Biochemist: The target is a bacterial protein with an Xaa-Pro dipeptidyl-peptidase-like domain: MQTEPIPILVPGNGTVLAGRVYGQPADPAVRRPVVLVTGSWLTVKEQMAHVYAEALAERGCTAITFDFAGFGESEGAPRQAELPSRKIADIGSAARFAATLAVSGPSGVGYLGVCASAQYALAAIAAGAPITSFASVAGWFHDPATVAPFYGGIDGVRARLDRARDAVARYRASGEVVTVPAYAEGDERAAMFLSLDYYADPARGAVPEWTNAMAELSWWHWLGFDGLTAASRVGVPTLLVHGDDCVFPGNVESVRDRLTGPVETVWSRGGQTDFYDRPEQVERAADAAAEHFRRTLGAGDA

The starting minibinder is: MKFDNENVEDVIEEIKELIREFGDDGFDPDELEEIIEEWIKETKNEEIKKVLEIFLVFLEYYAEDDDDIIDI

Co-folded model of the target and the binder:
């Protein structure tokens, strides 16, 4: 069994993605459930995705993290752009790659999404990505109507769309990528403007690998994304780990109610970012997720 | 087309169906805008009205740009 994560290249959609493999067996005859793991919008594989990949590897999975195109060590332009369609395509490509690995038995590949990538994984599965088991941890699922109040309603949405339009025009004219902070408490122009100690603290999410920036053109794509209706086309076994103090708990309930296959919910205490790195939340979520993947993916010859 | 939905998610699905229907042979944002404005006038549900109004905001940007904001 490897004890350090191993760098790996993951095919993207016309790009090369930087990834890491956790918990790969040294003996090629030993098989473990294979699970792709990604984090929140604007984040890199060294943040919450690393935490869950490590936790799953400790619990008997082979976990694979990667940076989405435009982020971290992955290729892709524009940089720092939160583009749901691009991330959904990356998930599809990563899943097809993972499905070709020798350890992927007939039960297929799992996906664990933390926060925003949960809605992208849901959409990728609905679009035919070869993911056969899904887990959402503190999943962010929105649509334009449910996200608009978060950004100040119609006026706040319009202001952001105006800036996105201007940013696209500058990008097309000169290649300039206009950015705002990804996180800046109290700065209304920032992507994340509320108090989120996770992104402020170097001992938590403010890691050296993370660029604190969002391409401002992202607002059109983010605010207009529908992360809910795809659930009605998803029949794979699904685990939803969430809580009343996480984002949009009503939207997670809507996803639960729309899913067409087996669904299990683990409703837990804790705020959104507690699920990113706090031991109580991570251990409970990882225990549930590892058991979910063990039951649904099966290791074949263990 | 007469609007009679009382459920927000049904309204979202109807908007998506209209976009698909118009998209076959040329999406006409002005025609879709007129339909949604009529729905806003007809609904008594304030939550549905807000959904329709936010969609109109996005439609303004789609209608004004050839491909700029959408084609990133």
């Amino acid at each position: 069994m490897q004890t350090e994560p191993i760098p790996i290249l993951v095919p993207g959609n016309g790009t090369v993605l930087a990834g890491r493999v956790y918990g790969q067996p040294a003996d090629p005859a030993v098989r473990r459930p294979v699970v792709l793991v990604t984090g929140s919008w604007l984040t890199v594989k060294e943040q919450m995705a690393h935490v869950y990949a490590e936790a799953l590897a400790e619990r008997g999975c082979t976990a694979i993290t990667f940076d989405f195109a435009g982020f971290g060590e992955s290729e892709g332009a524009p940089r720092q752009a939160e583009l749901p369609s691009r991330k959904i395509a990356d998930i599809g490509s990563a899943a097809r790659f993972a499905a070709t690995l020798a350890v992927s038995g007939p039960s297929g590949v799992g996906y664990l999404g933390v926060c925003a990538s949960a809605q992208y994984a849901l959409a990728a599965i609905a679009a035919g990505a070869p993911i056969t088991s899904f887990a959402s941890v503190a999943g962010w699922f929105h649509d334009p109507a449910t996200v608009a109040p978060f950004y100040g309603g119609i006026d706040g949405v319009r202001a952001r769309l105006d800036r996105a339009r201007d940013a696209v025009a500058r990008y097309r004219a000169s290649g300039e990528v206009v950015t705002v902070p990804a996180y800046a408490e109290g700065d209304e122009r920032a992507a994340m403007f509320l108090s989120l100690d996770y992104y402020a603290d170097p001992a938590r999410g403010a890691v050296p690998e993370w660029t604190n920036a969002m391409a401002e053109l992202s607002w059109w794509h983010w605010l207009g994304f529908d992360g809910l209706t795809a659930a009605s086309r998803v029949g794979v076994p699904t685990l939803l780990v969430h809580g009343d103090d996480c984002v949009f708990p009503g939207n997670v309930e809507s996803v639960r109610d729309r899913l067409t296959g087996p669904v299990e919910t683990v409703w837990s205490r804790g705020g959104q970012t507690d699920f990113y790195d706090r031991p109580e939340q991570v251990e409970r979520a990882a225990d549930a997720a590892a058991e979910h993947f063990r039951r649904t993916l099966g290791a074949g010859d263990a | 087309m007469k609007f009679d939905n009382e459920n927000v998610e049904d309204v979202i699905e109807e908007i998506k169906e209209l976009i698909r229907e118009f998209g076959d042979d040329g999406f006409d944002p002005d025609e879709l805008e007129e339909i949604i404005e009529e729905w806003i006038k007809e609904t008594k549900n304030e939550e549905i009205k807000k959904v329709l109004e936010i969609f109109l905001v996005f439609l303004e940007y789609y209608a004004e740009d050839d491909d700029d904001i959408i084609d990133i």

How does it sit?

Structural biologist: Mostly along its third helix, where I54, V57, F58 and Y61 cover a largely hydrophobic target patch including I154, V157, L161 and W220. Nearby E60 and E64 pair with target arginines, and the first helix and tail add contacts. All structures and outcomes here are computed, not measured.

Biochemist: I'll call the best design so far the reference; residues numbered above 72 are the target's. Take E64→K with D67→A. E64 pairs with R165, and D67's backbone bonds to R172. Does this candidate gain or lose affinity?

Structural biologist: Neither, as predicted. Both positions lose steady contact, suggesting those interactions are dispensable.

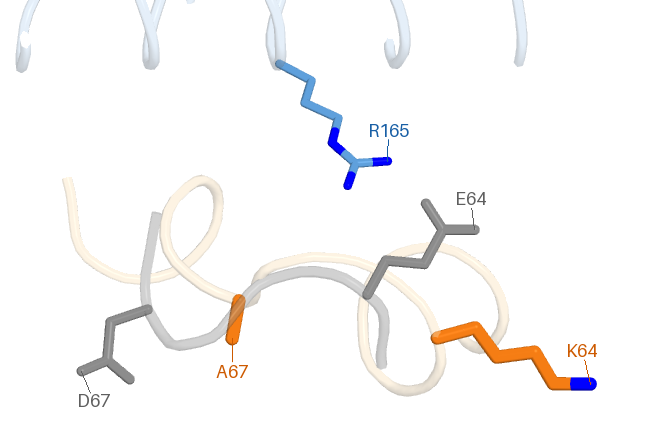
E64→K and D67→A beside target R165, with old side chains gray, new ones orange and target residues blue. Only one of the repeated predictions is pictured each time, with dashes for its possible hydrogen bonds; only those that persist from model to model count as bonds in the text.

Biochemist: E13→Q and E64→Q change a residue grazing T229 and that same partner of R165. Is this at least as good as the reference?

Structural biologist: Yes, it matches it in the model. Q13 makes no steady contact, while Q64 hydrogen-bonds to R165, so the charge seems optional.

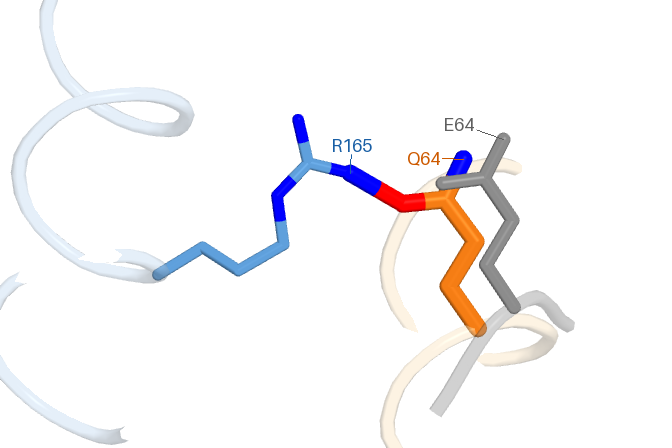
E64→Q beside target R165.

Biochemist: Now Y61→K with D65→W. Y61 lies against L161, D162, R165 and W220, bonding to D162 and R158's backbone; D65 has no steady partner. Is binding retained, exceeded or reduced?

Structural biologist: Predicted binding is reduced, and no reliable pose emerges. Replacing a well-packed ring with a positive charge near arginines could be costly, but so could the bulky tryptophan.

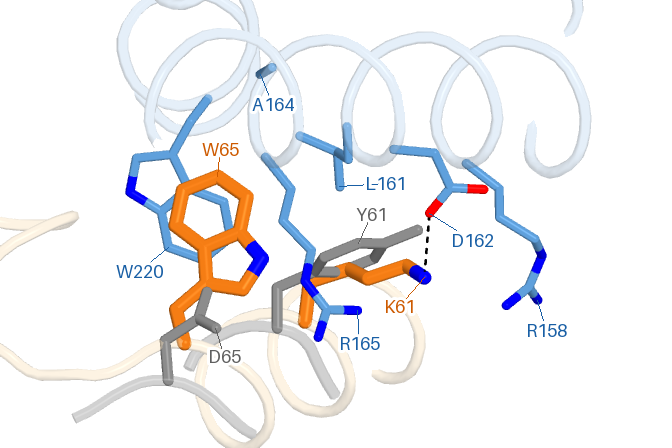
Y61→K and D65→W with target R158, L161, D162, R165 and W220.

Biochemist: What about K16→N with F55→Y? K16 pairs with D226 and bonds to T229, while F55 has no stable contact. Gain or loss?

Structural biologist: A predicted gain, making this the reference. N16 rests against D226 and T229, and Y55 against P144 and A145. Closer packing may outweigh the lost salt bridge, though neither edit can be credited alone.

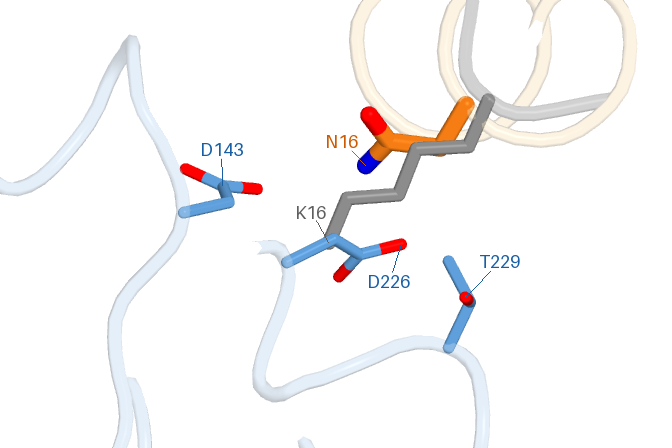
K16→N near target D143, D226 and T229, with the old binder laid onto the new pose.

Biochemist: Consider V57→L and D65→M. V57 currently touches R158, and D65 nothing consistently. Does this candidate clear the bar?

Structural biologist: Yes, it surpasses the reference by a large predicted margin and replaces it. L57 reaches I154, V157, R158 and L161; M65 lies on A164, R165, V168 and W220. Together they probably bury hydrophobic surface that the shorter residues left underused.

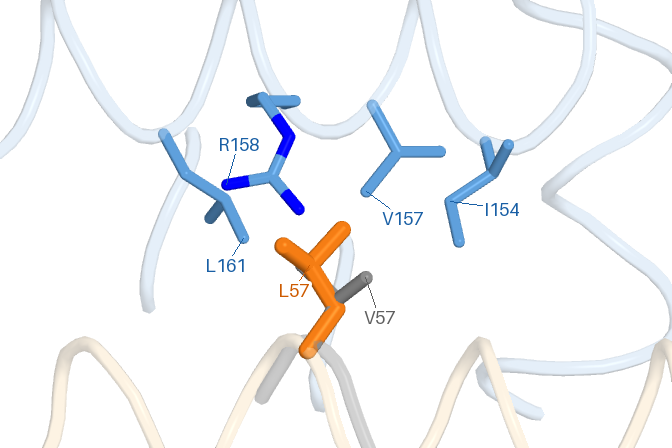
V57→L among target I154, V157, R158 and L161.

Biochemist: F58→L comes with I72→L. F58 contacts V157, L161, W220, L223 and G224; I72 now has no lasting partner. Does binding hold, rise or fall?

Structural biologist: It holds in the prediction, so neither edit is kept. L58 covers P144, L161, L223 and G224, and its backbone bonds to W220, while L72 stays free. The site apparently needs no aromatic ring.

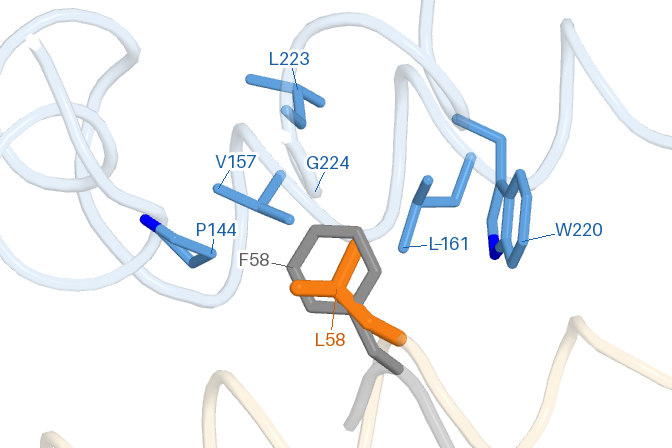
F58→L among target P144, V157, L161, W220, L223 and G224.

Biochemist: Take L57→M with Y61→H. L57 spans I154, V157, R158 and L161; Y61 covers L161, D162, R165 and W220. Is affinity gained or lost?

Structural biologist: The model says lost. M57 keeps leucine's partners, but H61 retains only L161 packing and the hydrogen bond to D162. E60's salt bridge to R158 also goes. The smaller ring may cover too little.

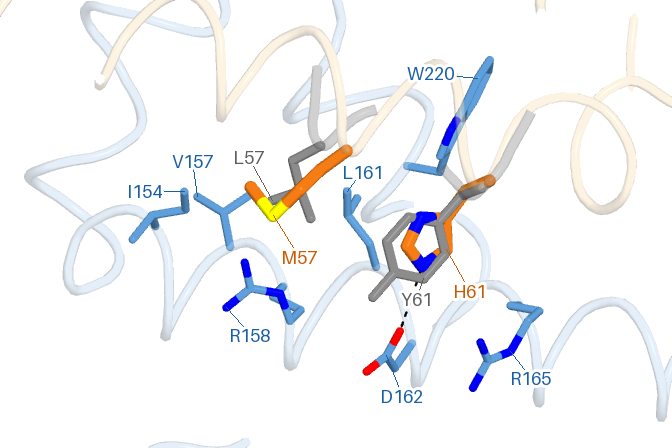
Y61→H and L57→M with target I154, V157, R158, L161, D162, R165 and W220.

Biochemist: Y61→F removes the hydroxyl from the residue bonded to D162, and D66→G changes one that brushes R172. Is the pair good enough?

Structural biologist: It matches the reference computationally, without replacing it. F61 packs against L161, A164, R165 and W220, and G66 has no steady contact. The D162 bond and E60's salt bridge disappear, perhaps offset by new interactions, including E13 pairing with R258.

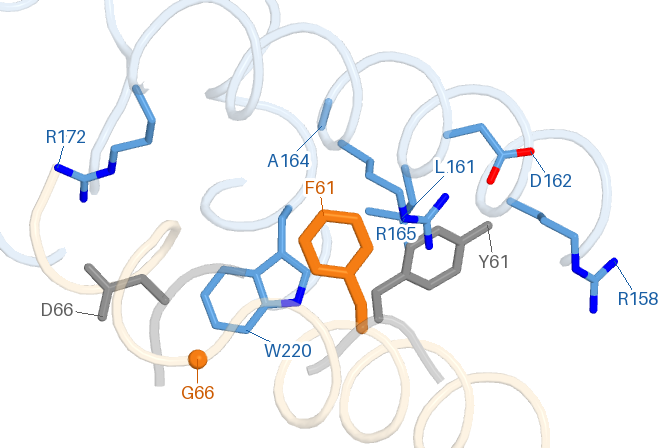
Y61→F and D66→G with target L161, D162, R165, R172 and W220.

Biochemist: How does F58→I with E64→R compare? F58 sits between V157, L161, W220, L223 and G224; E64 pairs with R165 and bonds through its backbone to R172.

Structural biologist: Its predicted binding falls short. I58 reaches only L223 and G224, and R64 disengages. Since lysine at 64 and leucine at 58 were tolerated, I suspect isoleucine's branching near the backbone fits poorly, though arginine may contribute.

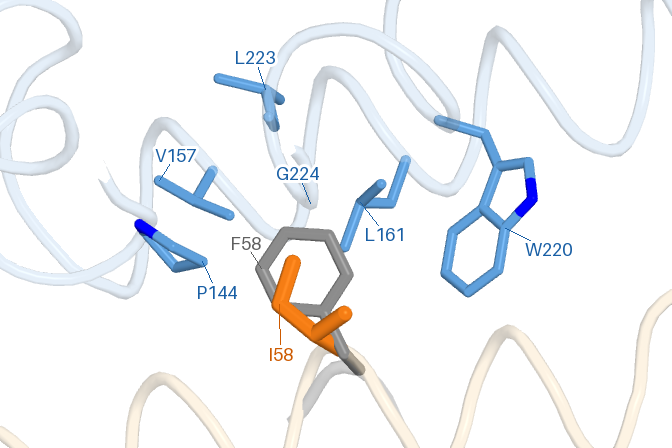
F58→I among target P144, V157, L161, W220, L223 and G224.

Biochemist: Now I19→V, with no steady target contact, joins F58→L in that same hydrophobic site. Gain or loss?

Structural biologist: A computed gain, and this becomes the reference. L58 takes up its earlier contacts, V19 makes none, and N16 now bonds to D143. F58→L was neutral alongside I72→L, so V19 may help indirectly, perhaps by adjusting the first helix.

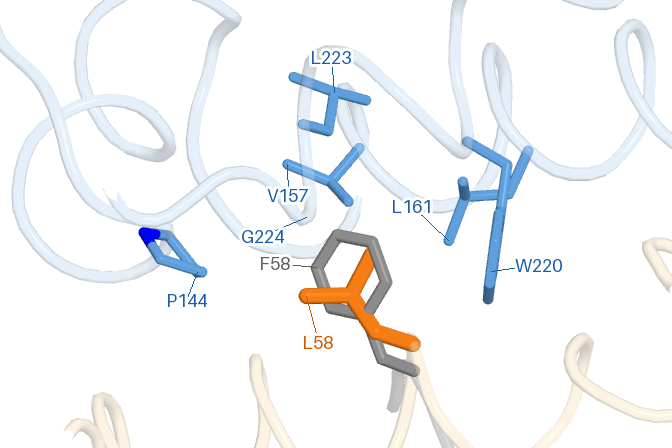
F58→L with target P144, V157, L161, W220, L223 and G224.

Biochemist: D24→N comes with Y61→F. D24 has no stable partner; Y61 now touches L161, D162 and R165, still bonding to D162. Does this meet the bar?

Structural biologist: No, it is predicted to fall short. N24 stays free. F61 picks up A164 and W220 but loses D162, while the E60–R158 salt bridge and L58's backbone bond to W220 vanish. The hydroxyl may matter more in this reference than before.

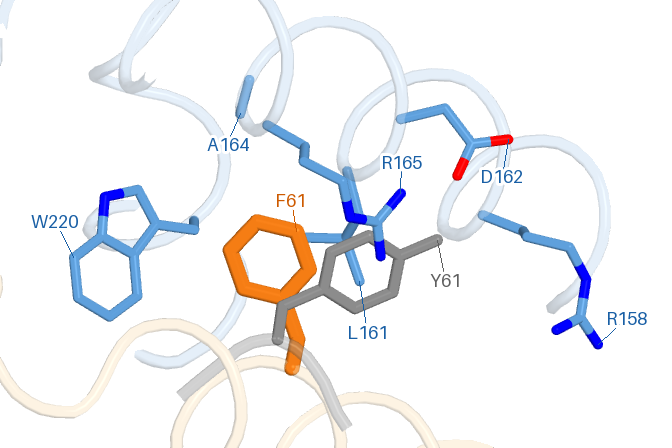
Y61→F near target R158, L161, D162, A164, R165 and W220.

Biochemist: Suppose Y61→F, at the D162 contact, accompanies I72→L, where isoleucine skims R86. Is binding retained, exceeded or reduced?

Structural biologist: Reduced, in the model. L72 finds P78, but F61 shifts as before and the same bonds disappear. The repetition points toward the shared edit.

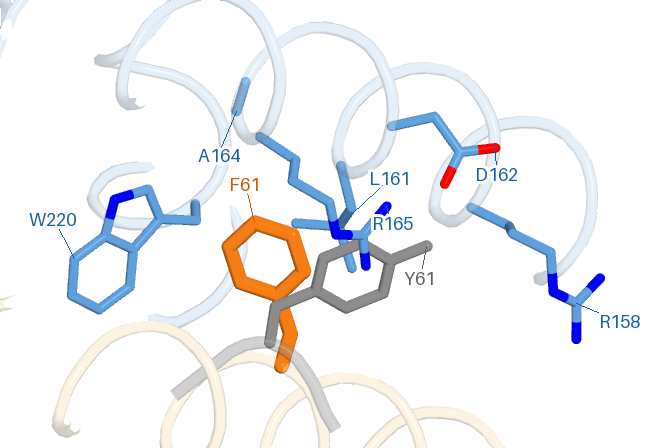
Y61→F beside target R158, L161, D162, A164, R165 and W220.

Biochemist: Take Y55→H and E64→D. Y55 lies on P144 and A145; E64 touches R165, with its backbone bonded to R172. Does affinity rise or drop?

Structural biologist: Neither is predicted, and the reference stays. H55 keeps P144, while D64 preserves glutamate's contacts and forms a salt bridge with R165. Both positions seem to accept smaller side chains.

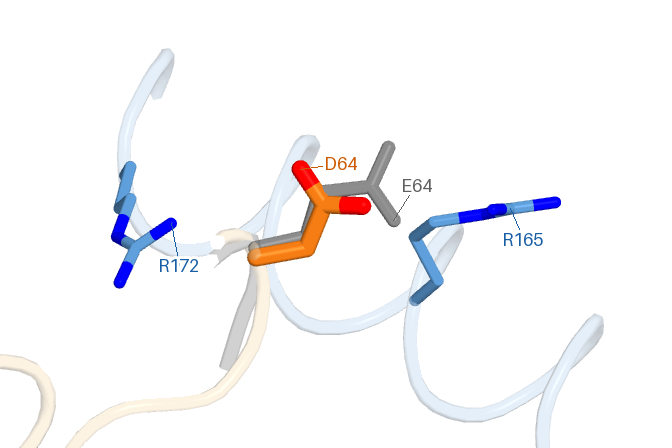
E64→D beside target R165 and R172.

Biochemist: E13→W replaces R258's salt-bridge partner, and L57→M the leucine on I154, V157, R158 and L161. Is this at least the reference's equal?

Structural biologist: No, its expected binding is weaker. W13 spreads over L228, T229 and R258, but M57 misses L161 and L58 loses hold of L223 and W220. Added peripheral packing may not repay a looser center.

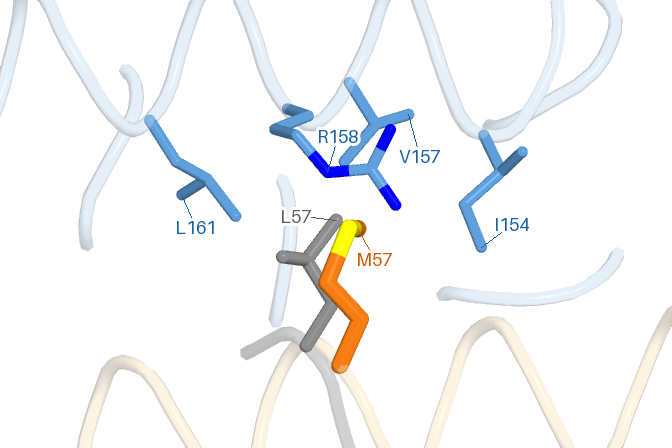
L57→M among target I154, V157, R158 and L161.

Biochemist: Now N16→S with Y61→F. N16 bonds to D143 and touches D226; Y61 bonds to D162. Does binding hold, improve or fall short?

Structural biologist: It falls far short in the prediction. S16 leaves D143, bonding to D226 and touching T229. F61 still packs but cannot bond to D162, and E60 again releases R158. Losing polar anchors on both helices may compound the damage.

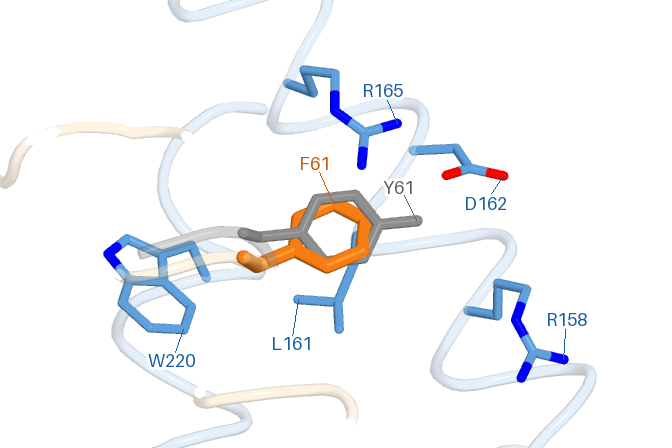
Y61→F with target R158, L161, D162, R165 and W220.

Biochemist: And E13→A with N16→S, changing the partners of R258 and D143? Gain or loss?

Structural biologist: A predicted loss. A13 merely grazes T229, and S16 bonds to D226 and T229. Serine may be too short to reach D143, though the missing R258 salt bridge could also matter.

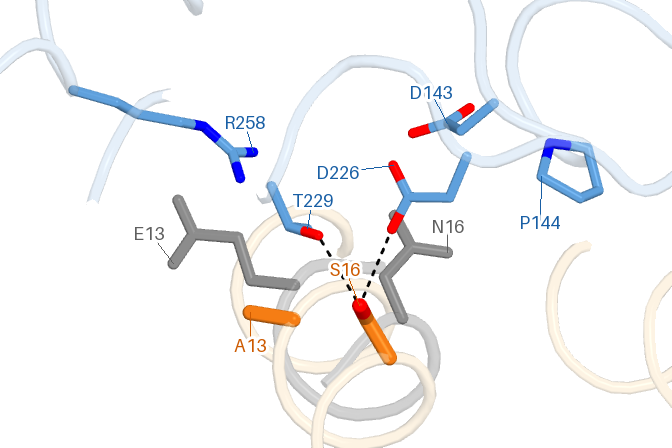
N16→S and E13→A near target D143, P144, D226, T229 and R258.

Biochemist: E17→P and I72→L change residues that only brush T229 and R86, respectively. Does this candidate clear the bar?

Structural biologist: No, it is modelled as weaker. P17 still brushes T229, while L72 settles on Y171 as the tail rearranges. The contacts don't clearly explain the loss, but proline may disrupt the first helix.

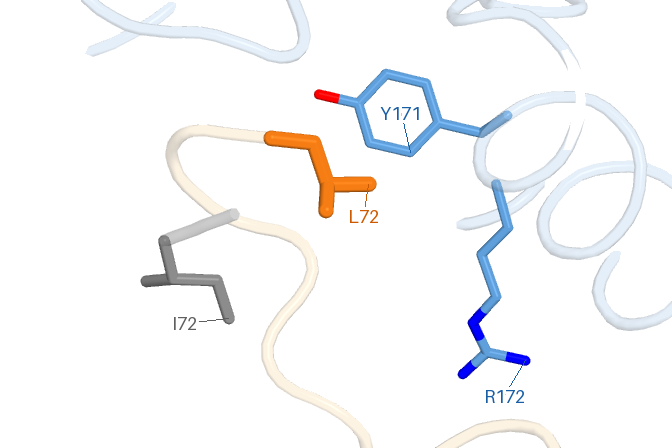
I72→L near target Y171 and R172, with the old binder laid onto the new pose.

Biochemist: Which design is best overall?

Structural biologist: The one carrying K16→N, I19→V, F55→Y, V57→L, F58→L and D65→M, predicted to bind far better than the start, with a confidently modelled interface: MKFDNENVEDVIEEINELVREFGDDGFDPDELEEIIEEWIKETKNEEIKKVLEIYLLLLEYYAEMDDDIIDI

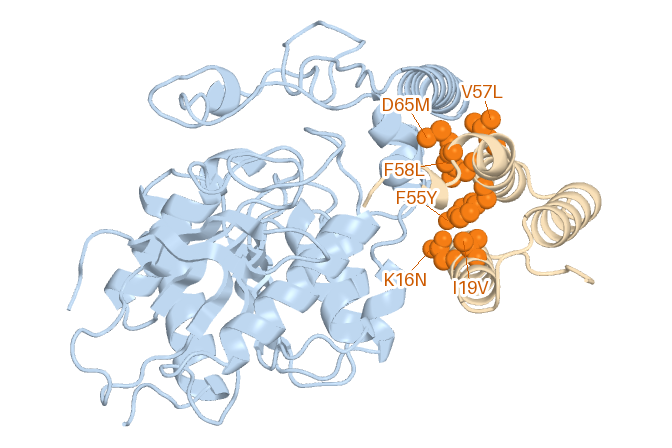
The final complex, with the target pale blue, the binder pale orange and side chains that differ from the start as orange spheres.

Biochemist: So what does this target want from a binder?

Structural biologist: The predictions favor a helix with a continuous hydrophobic face: I54 and Y55 near the target's P144, leucine at 57 over I154 and V157, leucine or phenylalanine at 58 against L161 and L223, and methionine at 65 reaching V168 and W220. Polar anchors border that face, with Y61 bonding to D162, E60 pairing with R158, and N16, on the first helix, bonding to D143. Position 64 is comparatively forgiving, and leucine at the tail's end brings no evident benefit.

They disfavor lysine or histidine at 61, and phenylalanine there in the final background, along with isoleucine at 58, methionine at 57, serine at 16 and proline at 17. Because the edits came in pairs, each of these preferences remains an inference.